# Designing a nanobody against a Tumebacillus Spo0E family phosphatase

The target is a Spo0E family sporulation regulatory protein-aspartic acid phosphatase from Tumebacillus.

Target sequence: MTMTGPVPLKRIEQSLHRMRLAGYQLEGVANQLLNGSSDQRRIGKRLQDVLTVYQEELQKIGYMVEQGDQEPLSQEQLQIGMQVQEAINEISQI

Starting nanobody (VHH), numbered sequentially along the chain: DVQLQASGGGSVQAGGSLRLSCVASQNISDIHILGWYRQVPGSQRERVALILGGKKIYAGSVEGRFTISRDNAKNSIYLQMNNLKPEDSAVYYCRAFLGGSYWGQGTQVTVSS

In silico complex, binder last:
Amino acid sequence: MTMTGPVPLKRIEQSLHRMRLAGYQLEGVANQLLNGSSDQRRIGKRLQDVLTVYQEELQKIGYMVEQGDQEPLSQEQLQIGMQVQEAINEISQI
Amino acid sequence: DVQLQASGGGSVQAGGSLRLSCVASQNISDIHILGWYRQVPGSQRERVALILGGKKIYAGSVEGRFTISRDNAKNSIYLQMNNLKPEDSAVYYCRAFLGGSYWGQGTQVTVSS
């Protein structure tokens, strides 16, 4: 008997795919920043490091989904996602 | 090329406390992401605590019991571990990110019941 939670497994997988794609696109942005001004390089290094943590977390979530695990995202996982957003916001201030 | 040296591990009875230290070979003031991870034999290294953009993030199994901190003047990262449980037994590693990640050598923590 599969547990039918409020968020379908298909929706979770679709969200993970979009998040991974966004992460790869942001890695490209980080690489471009590394070729820029001193401020841009500082932000690029920070974004690169945050994205490393983000991609590691997405890998763990993907593994949980492959094993049929339907537990909701932990507070830790949500906080990591919020930190990616904060790094993006910091880019807009330069 | 950040070198990290972890220390402070040891043996303690369940309910006890330990404080882990990690000293960096260079100034850590510019390091945005710092963390502690742990590993038991045969398992993948797991994240225990993270300083991320001024926020402190903890694995659910240690929340309320462990505290990560940094002291930039001493180039040091700490993990205060309270109310230790046998399942906290592992080799603990510090990690720092500076346009790439760097790991310390492990320090063994053993919690007996």

All structures and outcomes here are computed predictions, and none rests on a measurement.

## 1. Arg95 to Tyr

Is the nanobody predicted to bind worse than the starting design after Arg95 to Tyr in CDR3?

Yes, it is predicted to bind worse. The binder's Arg95 forms a salt bridge with target Glu56, whereas the tyrosine variant has no reliable placement on the target. Tyrosine is uncharged, so losing the ion pair is a likely cause. The starting design remains the template, the best design so far and the basis for the next variant.

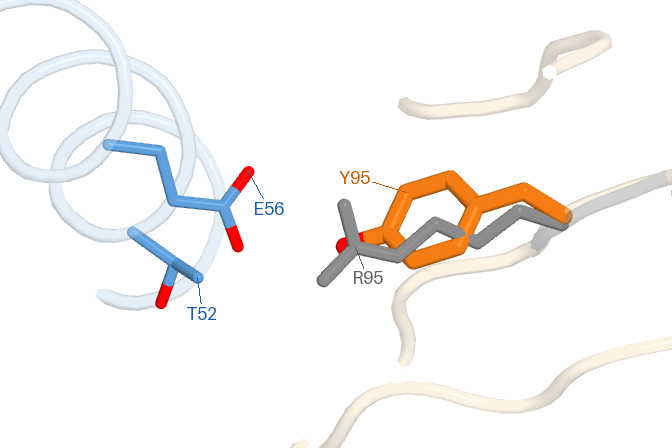
Arg95 to Tyr, laid onto the template's pose, with the old side chain gray, the new one orange, and target Thr52 and Glu56 blue. Dashes in these pictures mark polar contacts in a single prediction; the text goes by what most predictions agree on, which may be fewer bonds.

## 2. Ile33 to Phe

Were the binder to carry Ile33 to Phe in CDR1, how would it fare against the template?

It would likely fare worse. The binder's Ile33 rests against target Asp49, Val50 and Val53, and with phenylalanine the binding arrangement becomes uncertain. Both side chains are hydrophobic, which suggests that the compact, branched isoleucine fits these valines better than a broad ring does. Ile33 stays.

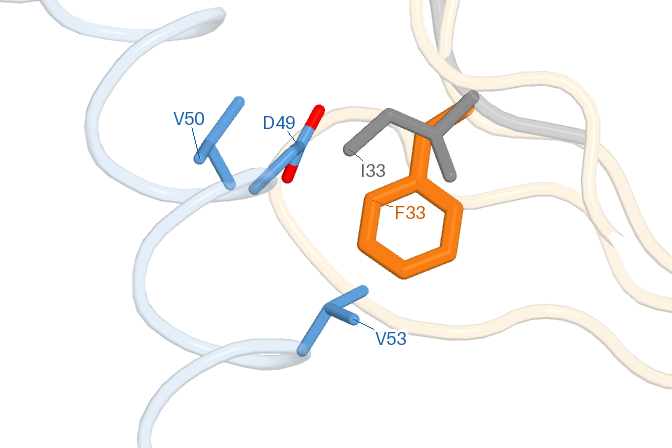
Ile33 to Phe, laid onto the template's pose, with target Asp49, Val50 and Val53.

## 3. Leu52 to Val and Leu98 to Arg

Does pairing Leu52 to Val in CDR2 with Leu98 to Arg in CDR3 sacrifice predicted binding strength?

No, predicted strength is about the same. The binder's shorter Val52 keeps leucine's contact with target Gln83 but loses target Ile80, while Arg98, like Leu98, only grazes target Asp49. Elsewhere, binder Arg47 gains contact with target Ile80, and binder Gly99 and Gly100 lose their backbone hydrogen bonds to target Asp49. These shifts may offset one another. Neither mutation is kept.

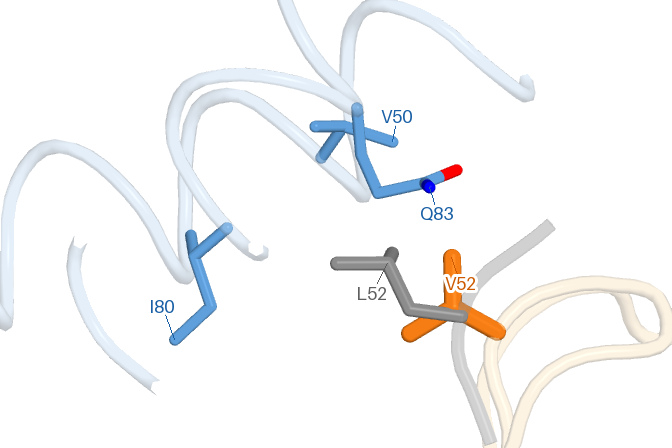
Leu52 to Val, with target Val50, Ile80 and Gln83.

## 4. Arg95 to Met

True or false: relative to the template, the binder mutation Arg95 to Met is predicted to favor binding.

False; it is predicted to disfavor binding. Methionine is long and flexible like arginine, but it cannot form the salt bridge to target Glu56, and no dependable complex emerges. Reach without charge appears insufficient, and Arg95 stays.

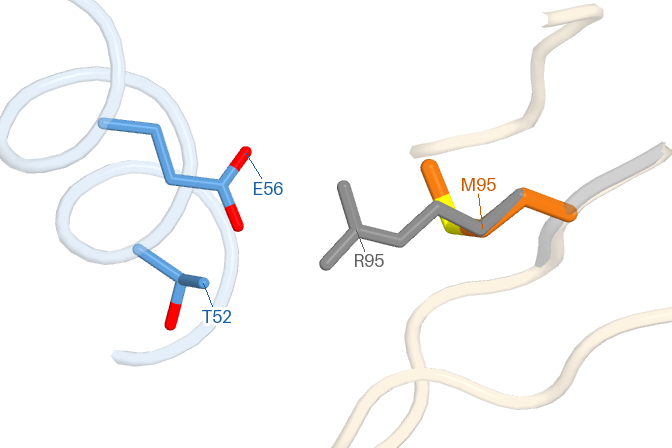
Arg95 to Met, laid onto the template's pose, with target Thr52 and Glu56.

## 5. Ile33 to Pro

Is the nanobody expected to bind worse than the template after Ile33 to Pro?

Yes, weaker binding is expected. Isoleucine covers target Asp49, Val50 and Val53, but the proline variant cannot be positioned with confidence. Proline has less reach and restricts the backbone, so it may both reduce packing and distort CDR1. The template is unchanged.

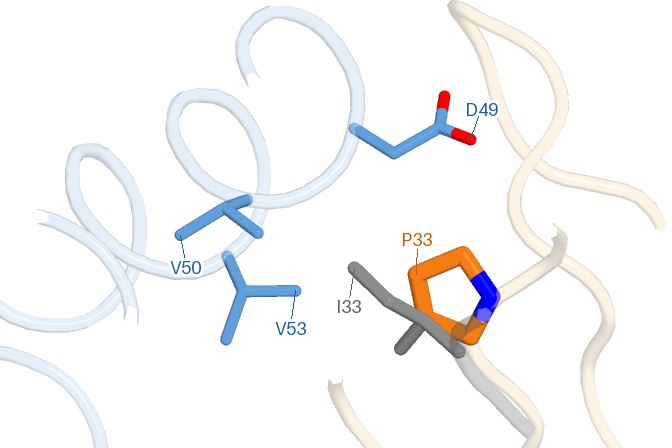
Ile33 to Pro, with target Asp49, Val50 and Val53.

## 6. Lys55 to Arg

How would a binder carrying Lys55 to Arg in CDR2 compare with the template?

It would likely be on par. The binder's Lys55 only brushes target Gln83, while arginine keeps the positive charge and makes a hydrogen bond to target Gln79. The new bond brings no clear benefit, perhaps because it replaces similar bonds to water. Lys55 is retained.

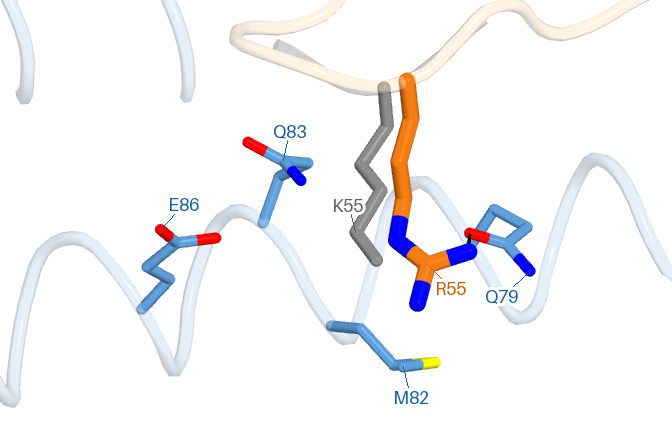
Lys55 to Arg, with target Gln79, Met82, Gln83 and Glu86.

## 7. Ala59 to Arg

Does Ala59 to Arg in CDR2 cost the binder any predicted strength?

No, predicted strength is preserved. The binder's Ala59 scarcely reaches target Glu76. Arginine forms no salt bridge with that glutamate and instead lies near target Lys60, another positive charge. This seems tolerated but offers no advantage, and the mutation is dropped.

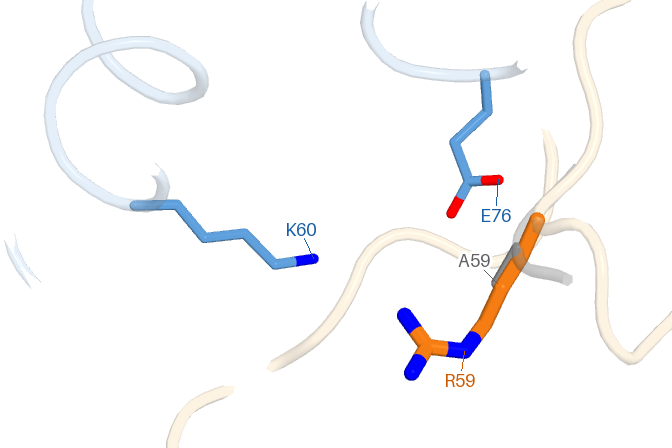
Ala59 to Arg, with target Lys60 and Glu76.

## 8. Gly99 to Asn

True or false: Gly99 to Asn in CDR3 is expected to improve on the template's binding.

False; it is expected to weaken binding. The binder's Gly99 hydrogen bonds to target Asp49 through its backbone, and the asparagine variant finds no convincing pose. Glycine may let the loop bend or approach the target in a way that a side chain hinders. Gly99 stays.

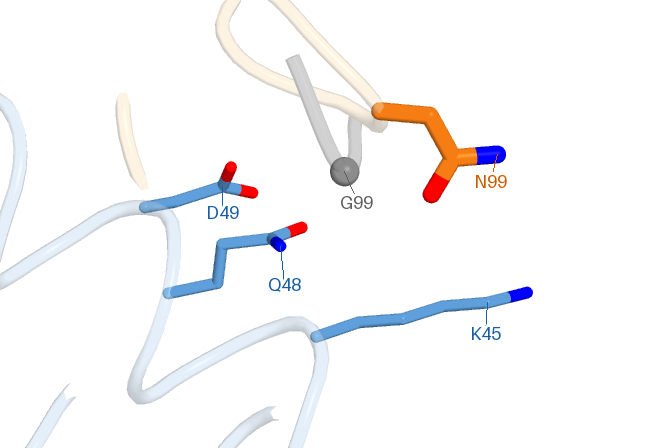
Gly99 to Asn, laid onto the template's pose, with target Lys45, Gln48 and Asp49.

## 9. Arg95 to His

Is the nanobody a worse predicted binder than the template after Arg95 to His?

Yes, its predicted binding is worse. Arginine's salt bridge to target Glu56 gives way to an uncertain complex. Histidine is shorter and mostly uncharged at neutral pH. Together with tyrosine and methionine, it suggests that this position needs a positive charge with enough reach, so Arg95 remains.

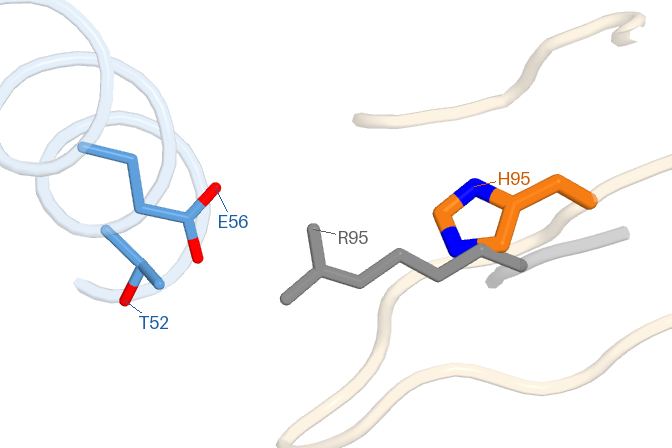
Arg95 to His, with target Thr52 and Glu56.

## 10. Ile31 to Phe

Were the binder to carry Ile31 to Phe in CDR1, how would it fare relative to the template?

It would likely fare better. Neither side chain makes a lasting contact with the target. Binder His32 gains packing against target Asp49, while binder Ile33 loses contact with target Val53 and binder Leu52 with target Ile80. These contacts do not explain the improvement. The Phe31 variant becomes the template.

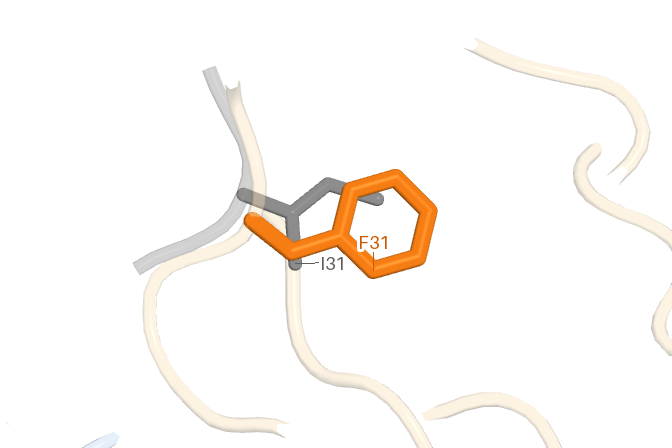
Ile31 to Phe, with no target residue near enough to be drawn.

## 11. Tyr58 to Phe and Ala59 to Pro

Do Tyr58 to Phe and Ala59 to Pro, both in CDR2, sacrifice predicted binding strength?

No, predicted strength improves. Binder position 58 only skims target Glu76, with or without its hydroxyl group. Binder Pro59, however, packs against that glutamate, which alanine hardly reaches. Proline may add contact surface and stiffen the backbone, but the mutations arrive together, so neither can take the credit alone. Both join the template.

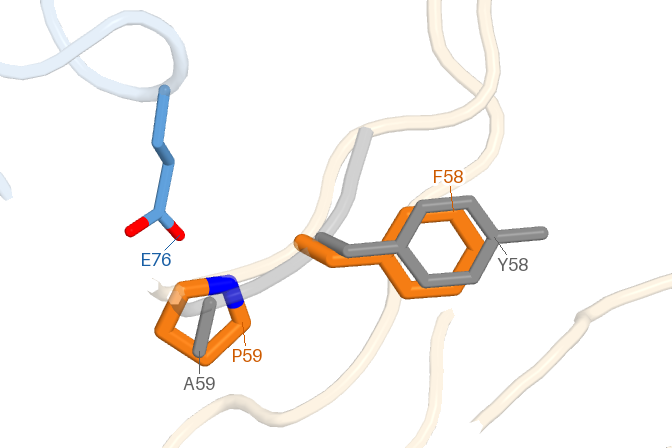
Tyr58 to Phe and Ala59 to Pro, with target Glu76.

## 12. Leu52 to Phe

True or false: relative to the template, Leu52 to Phe in CDR2 is predicted to favor binding.

True, and the predicted gain is large. In the template, binder Leu52 packs only against target Gln83. Phenylalanine reaches target Val50, Val53, Gln83 and Val84 and adds a backbone hydrogen bond with Gln83. The ring probably fills a hydrophobic space between two helical stretches of the target that leucine leaves partly empty.

Nearby, binder Lys55 settles against target Gln83 and binder Ile57 against target Ile80. Binder His32 gives up packing with target Lys45 and a hydrogen bond to target Asp49. Phe52 is carried forward.

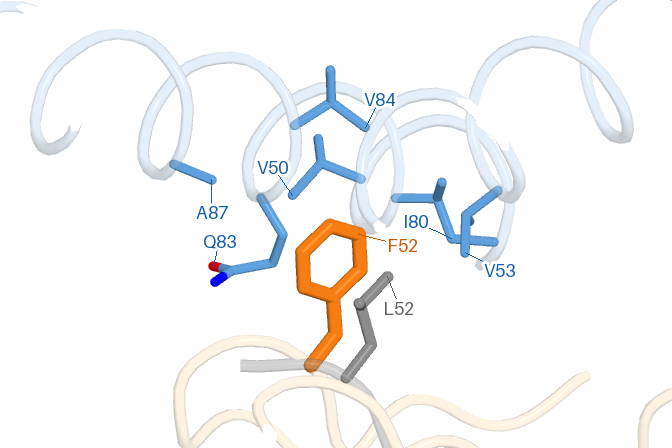
Leu52 to Phe, with target Val50, Val53, Ile80, Gln83, Val84 and Ala87.

## 13. Ile57 to Phe and Leu98 to Tyr

Is the nanobody predicted to bind worse than the template after Ile57 to Phe in CDR2 and Leu98 to Tyr in CDR3?

Yes, it is predicted to bind far worse. The binder's Phe57 keeps isoleucine's contacts with target Glu76 and Gln79 but loses Ile80. Binder Tyr98 retains the backbone hydrogen bond that Leu98 now makes to target Asp49.

Elsewhere in CDR2, Leu50 loses target Ile80, Phe52 loses its hydrogen bond to target Gln83, and Pro59 loses target Glu76. The ring at position 57 may displace this loop, although a role for Tyr98 cannot be excluded. Both mutations are discarded.

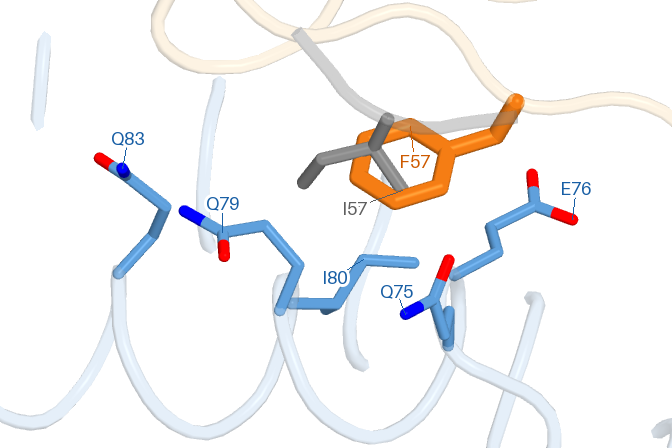
Ile57 to Phe, with target Gln75, Glu76, Gln79, Ile80 and Gln83.

## 14. Phe52 to Met

If the binder carried Phe52 to Met, how would it compare with the template?

It would likely be far worse. Methionine still touches target Val50, Val53 and Gln83, but it loses Val84 and the backbone hydrogen bond with Gln83. Binder Ile57 also slips off target Ile80. A flexible hydrophobic chain apparently fills this space less well than a flat, rigid ring. Phe52 stays.

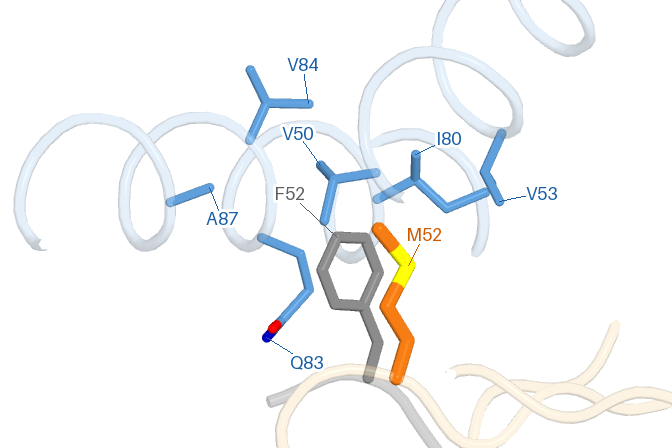
Phe52 to Met, with target Val50, Val53, Ile80, Gln83, Val84 and Ala87.

## 15. Leu98 to Val

Does Leu98 to Val in CDR3 sacrifice modelled binding strength?

No, modelled strength is roughly preserved. The binder's Leu98 makes a backbone hydrogen bond to target Asp49, whereas valine makes only glancing contact there. That bond seems dispensable, perhaps because the neighboring binder glycines also hold the aspartate. With no clear gain, the template keeps Leu98.

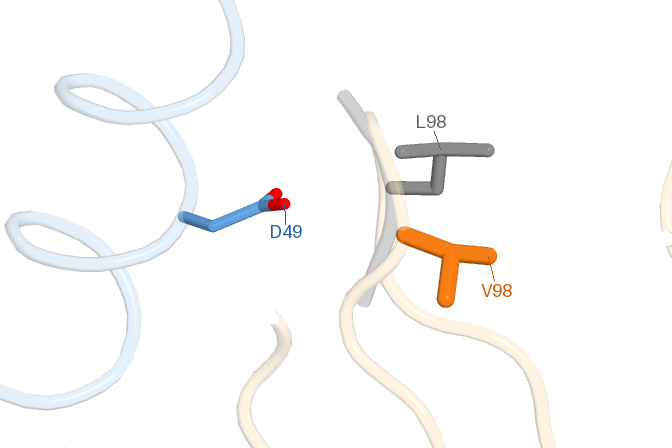
Leu98 to Val, with target Asp49.

## 16. Leu50 to Ser and Phe58 to Tyr

True or false: Leu50 to Ser with Phe58 to Tyr, both in CDR2, is predicted to improve on the template's binding.

False; the pair is predicted to weaken binding greatly. In the template, binder Leu50 lies against target Ile80 and binder Phe58 just brushes target Glu76, while the variant has no trustworthy pose. A small, polar serine would be a poor partner for isoleucine. However, restoring Tyr58 also undoes half of an earlier favorable pair, so the cause is not isolated. Neither mutation is kept.

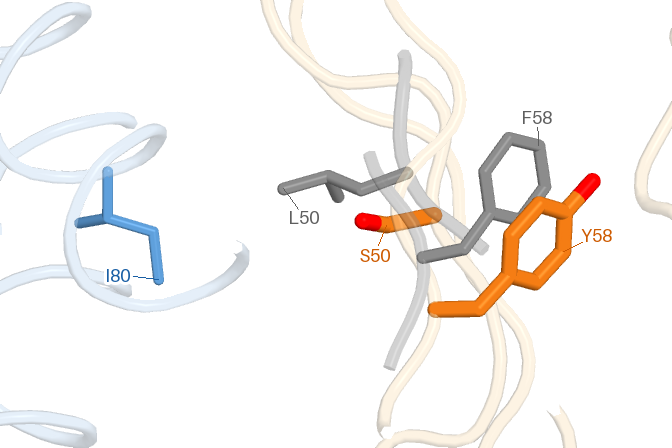
Leu50 to Ser and Phe58 to Tyr, with target Ile80.

## 17. Leu50 to Trp and Lys55 to Glu

Is the nanobody expected to bind worse than the template after Leu50 to Trp and Lys55 to Glu in CDR2?

Yes, far worse binding is expected. The template sets Leu50 against target Ile80 and Lys55 against target Gln83, but the variant cannot be placed reliably. Tryptophan may be too bulky, and glutamate reverses a charge facing a site with several acidic residues. Either or both could be responsible, and the template stands.

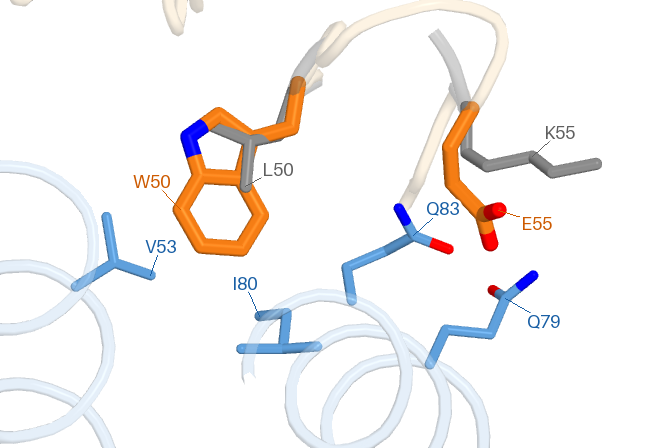
Leu50 to Trp and Lys55 to Glu, laid onto the template's pose, with target Val53, Gln79, Ile80 and Gln83.

## 18. Ile33 to Phe

Were the binder to carry Ile33 to Phe now that Phe52 is present, how would it fare against the template?

It would likely fare far worse. Like isoleucine, the ring touches target Asp49, Val50 and Val53. Binder His32 even gains packing with target Lys45 and a hydrogen bond to target Asp49, and binder Tyr37 gains a hydrogen bond to target Glu56.

Yet binder Phe52 loses target Val50 and Val53, and binder Leu50 loses target Ile80. The two rings may compete for the same valines. Since this mutation also does worse with Leu52 in variant 2, excess bulk at position 33 is the likelier common cause. Ile33 stays.

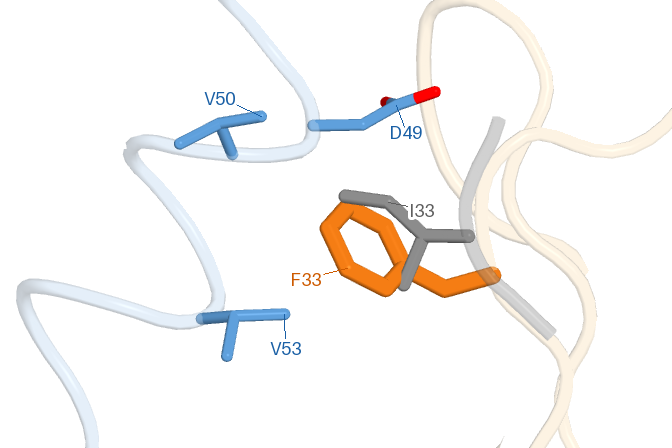
Ile33 to Phe, with target Asp49, Val50 and Val53.

## The final design and what the target wants

The best design overall is variant 12, which carries Ile31 to Phe, Leu52 to Phe, Tyr58 to Phe and Ala59 to Pro. It is predicted to bind far better than the starting nanobody, and its interface is modelled with confidence.

Final sequence: DVQLQASGGGSVQAGGSLRLSCVASQNISDFHILGWYRQVPGSQRERVALIFGGKKIFPGSVEGRFTISRDNAKNSIYLQMNNLKPEDSAVYYCRAFLGGSYWGQGTQVTVSS

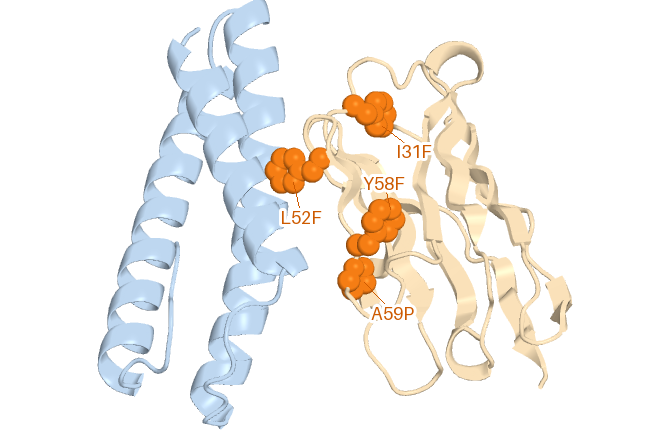
The whole final complex, with the target pale blue, the binder pale orange, and side chains that differ from the start as orange spheres.

The predictions favor a closely fitted hydrophobic center on the target's helices. An aromatic phenylalanine at binder position 52 spans target Val50, Val53, Gln83 and Val84. Around it, medium aliphatic side chains are preferred: binder Ile33 against target Val50 and Val53, and binder Leu50 and Ile57 against target Ile80, although the evidence for those last two comes from paired mutations.

They also favor polar partners for the target's acidic residues. Binder Arg95 supplies a long, positive side chain to target Glu56, and the backbone of binder Gly99 and Gly100 hydrogen bonds to target Asp49. The binder's framework Arg47 forms salt bridges with target Glu57 and Glu76, though no variant tests it. On the binder's periphery, Phe31 is favored for unclear reasons, and Phe58 and Pro59 are favored as a pair.

The predictions argue against removing the charge at binder position 95, putting phenylalanine or proline at 33, replacing Gly99 with asparagine, or trading the ring at 52 for methionine. Extra hydrogen bonds do not guarantee better predicted binding, especially when the packing around binder Phe52 and target Ile80 is disturbed.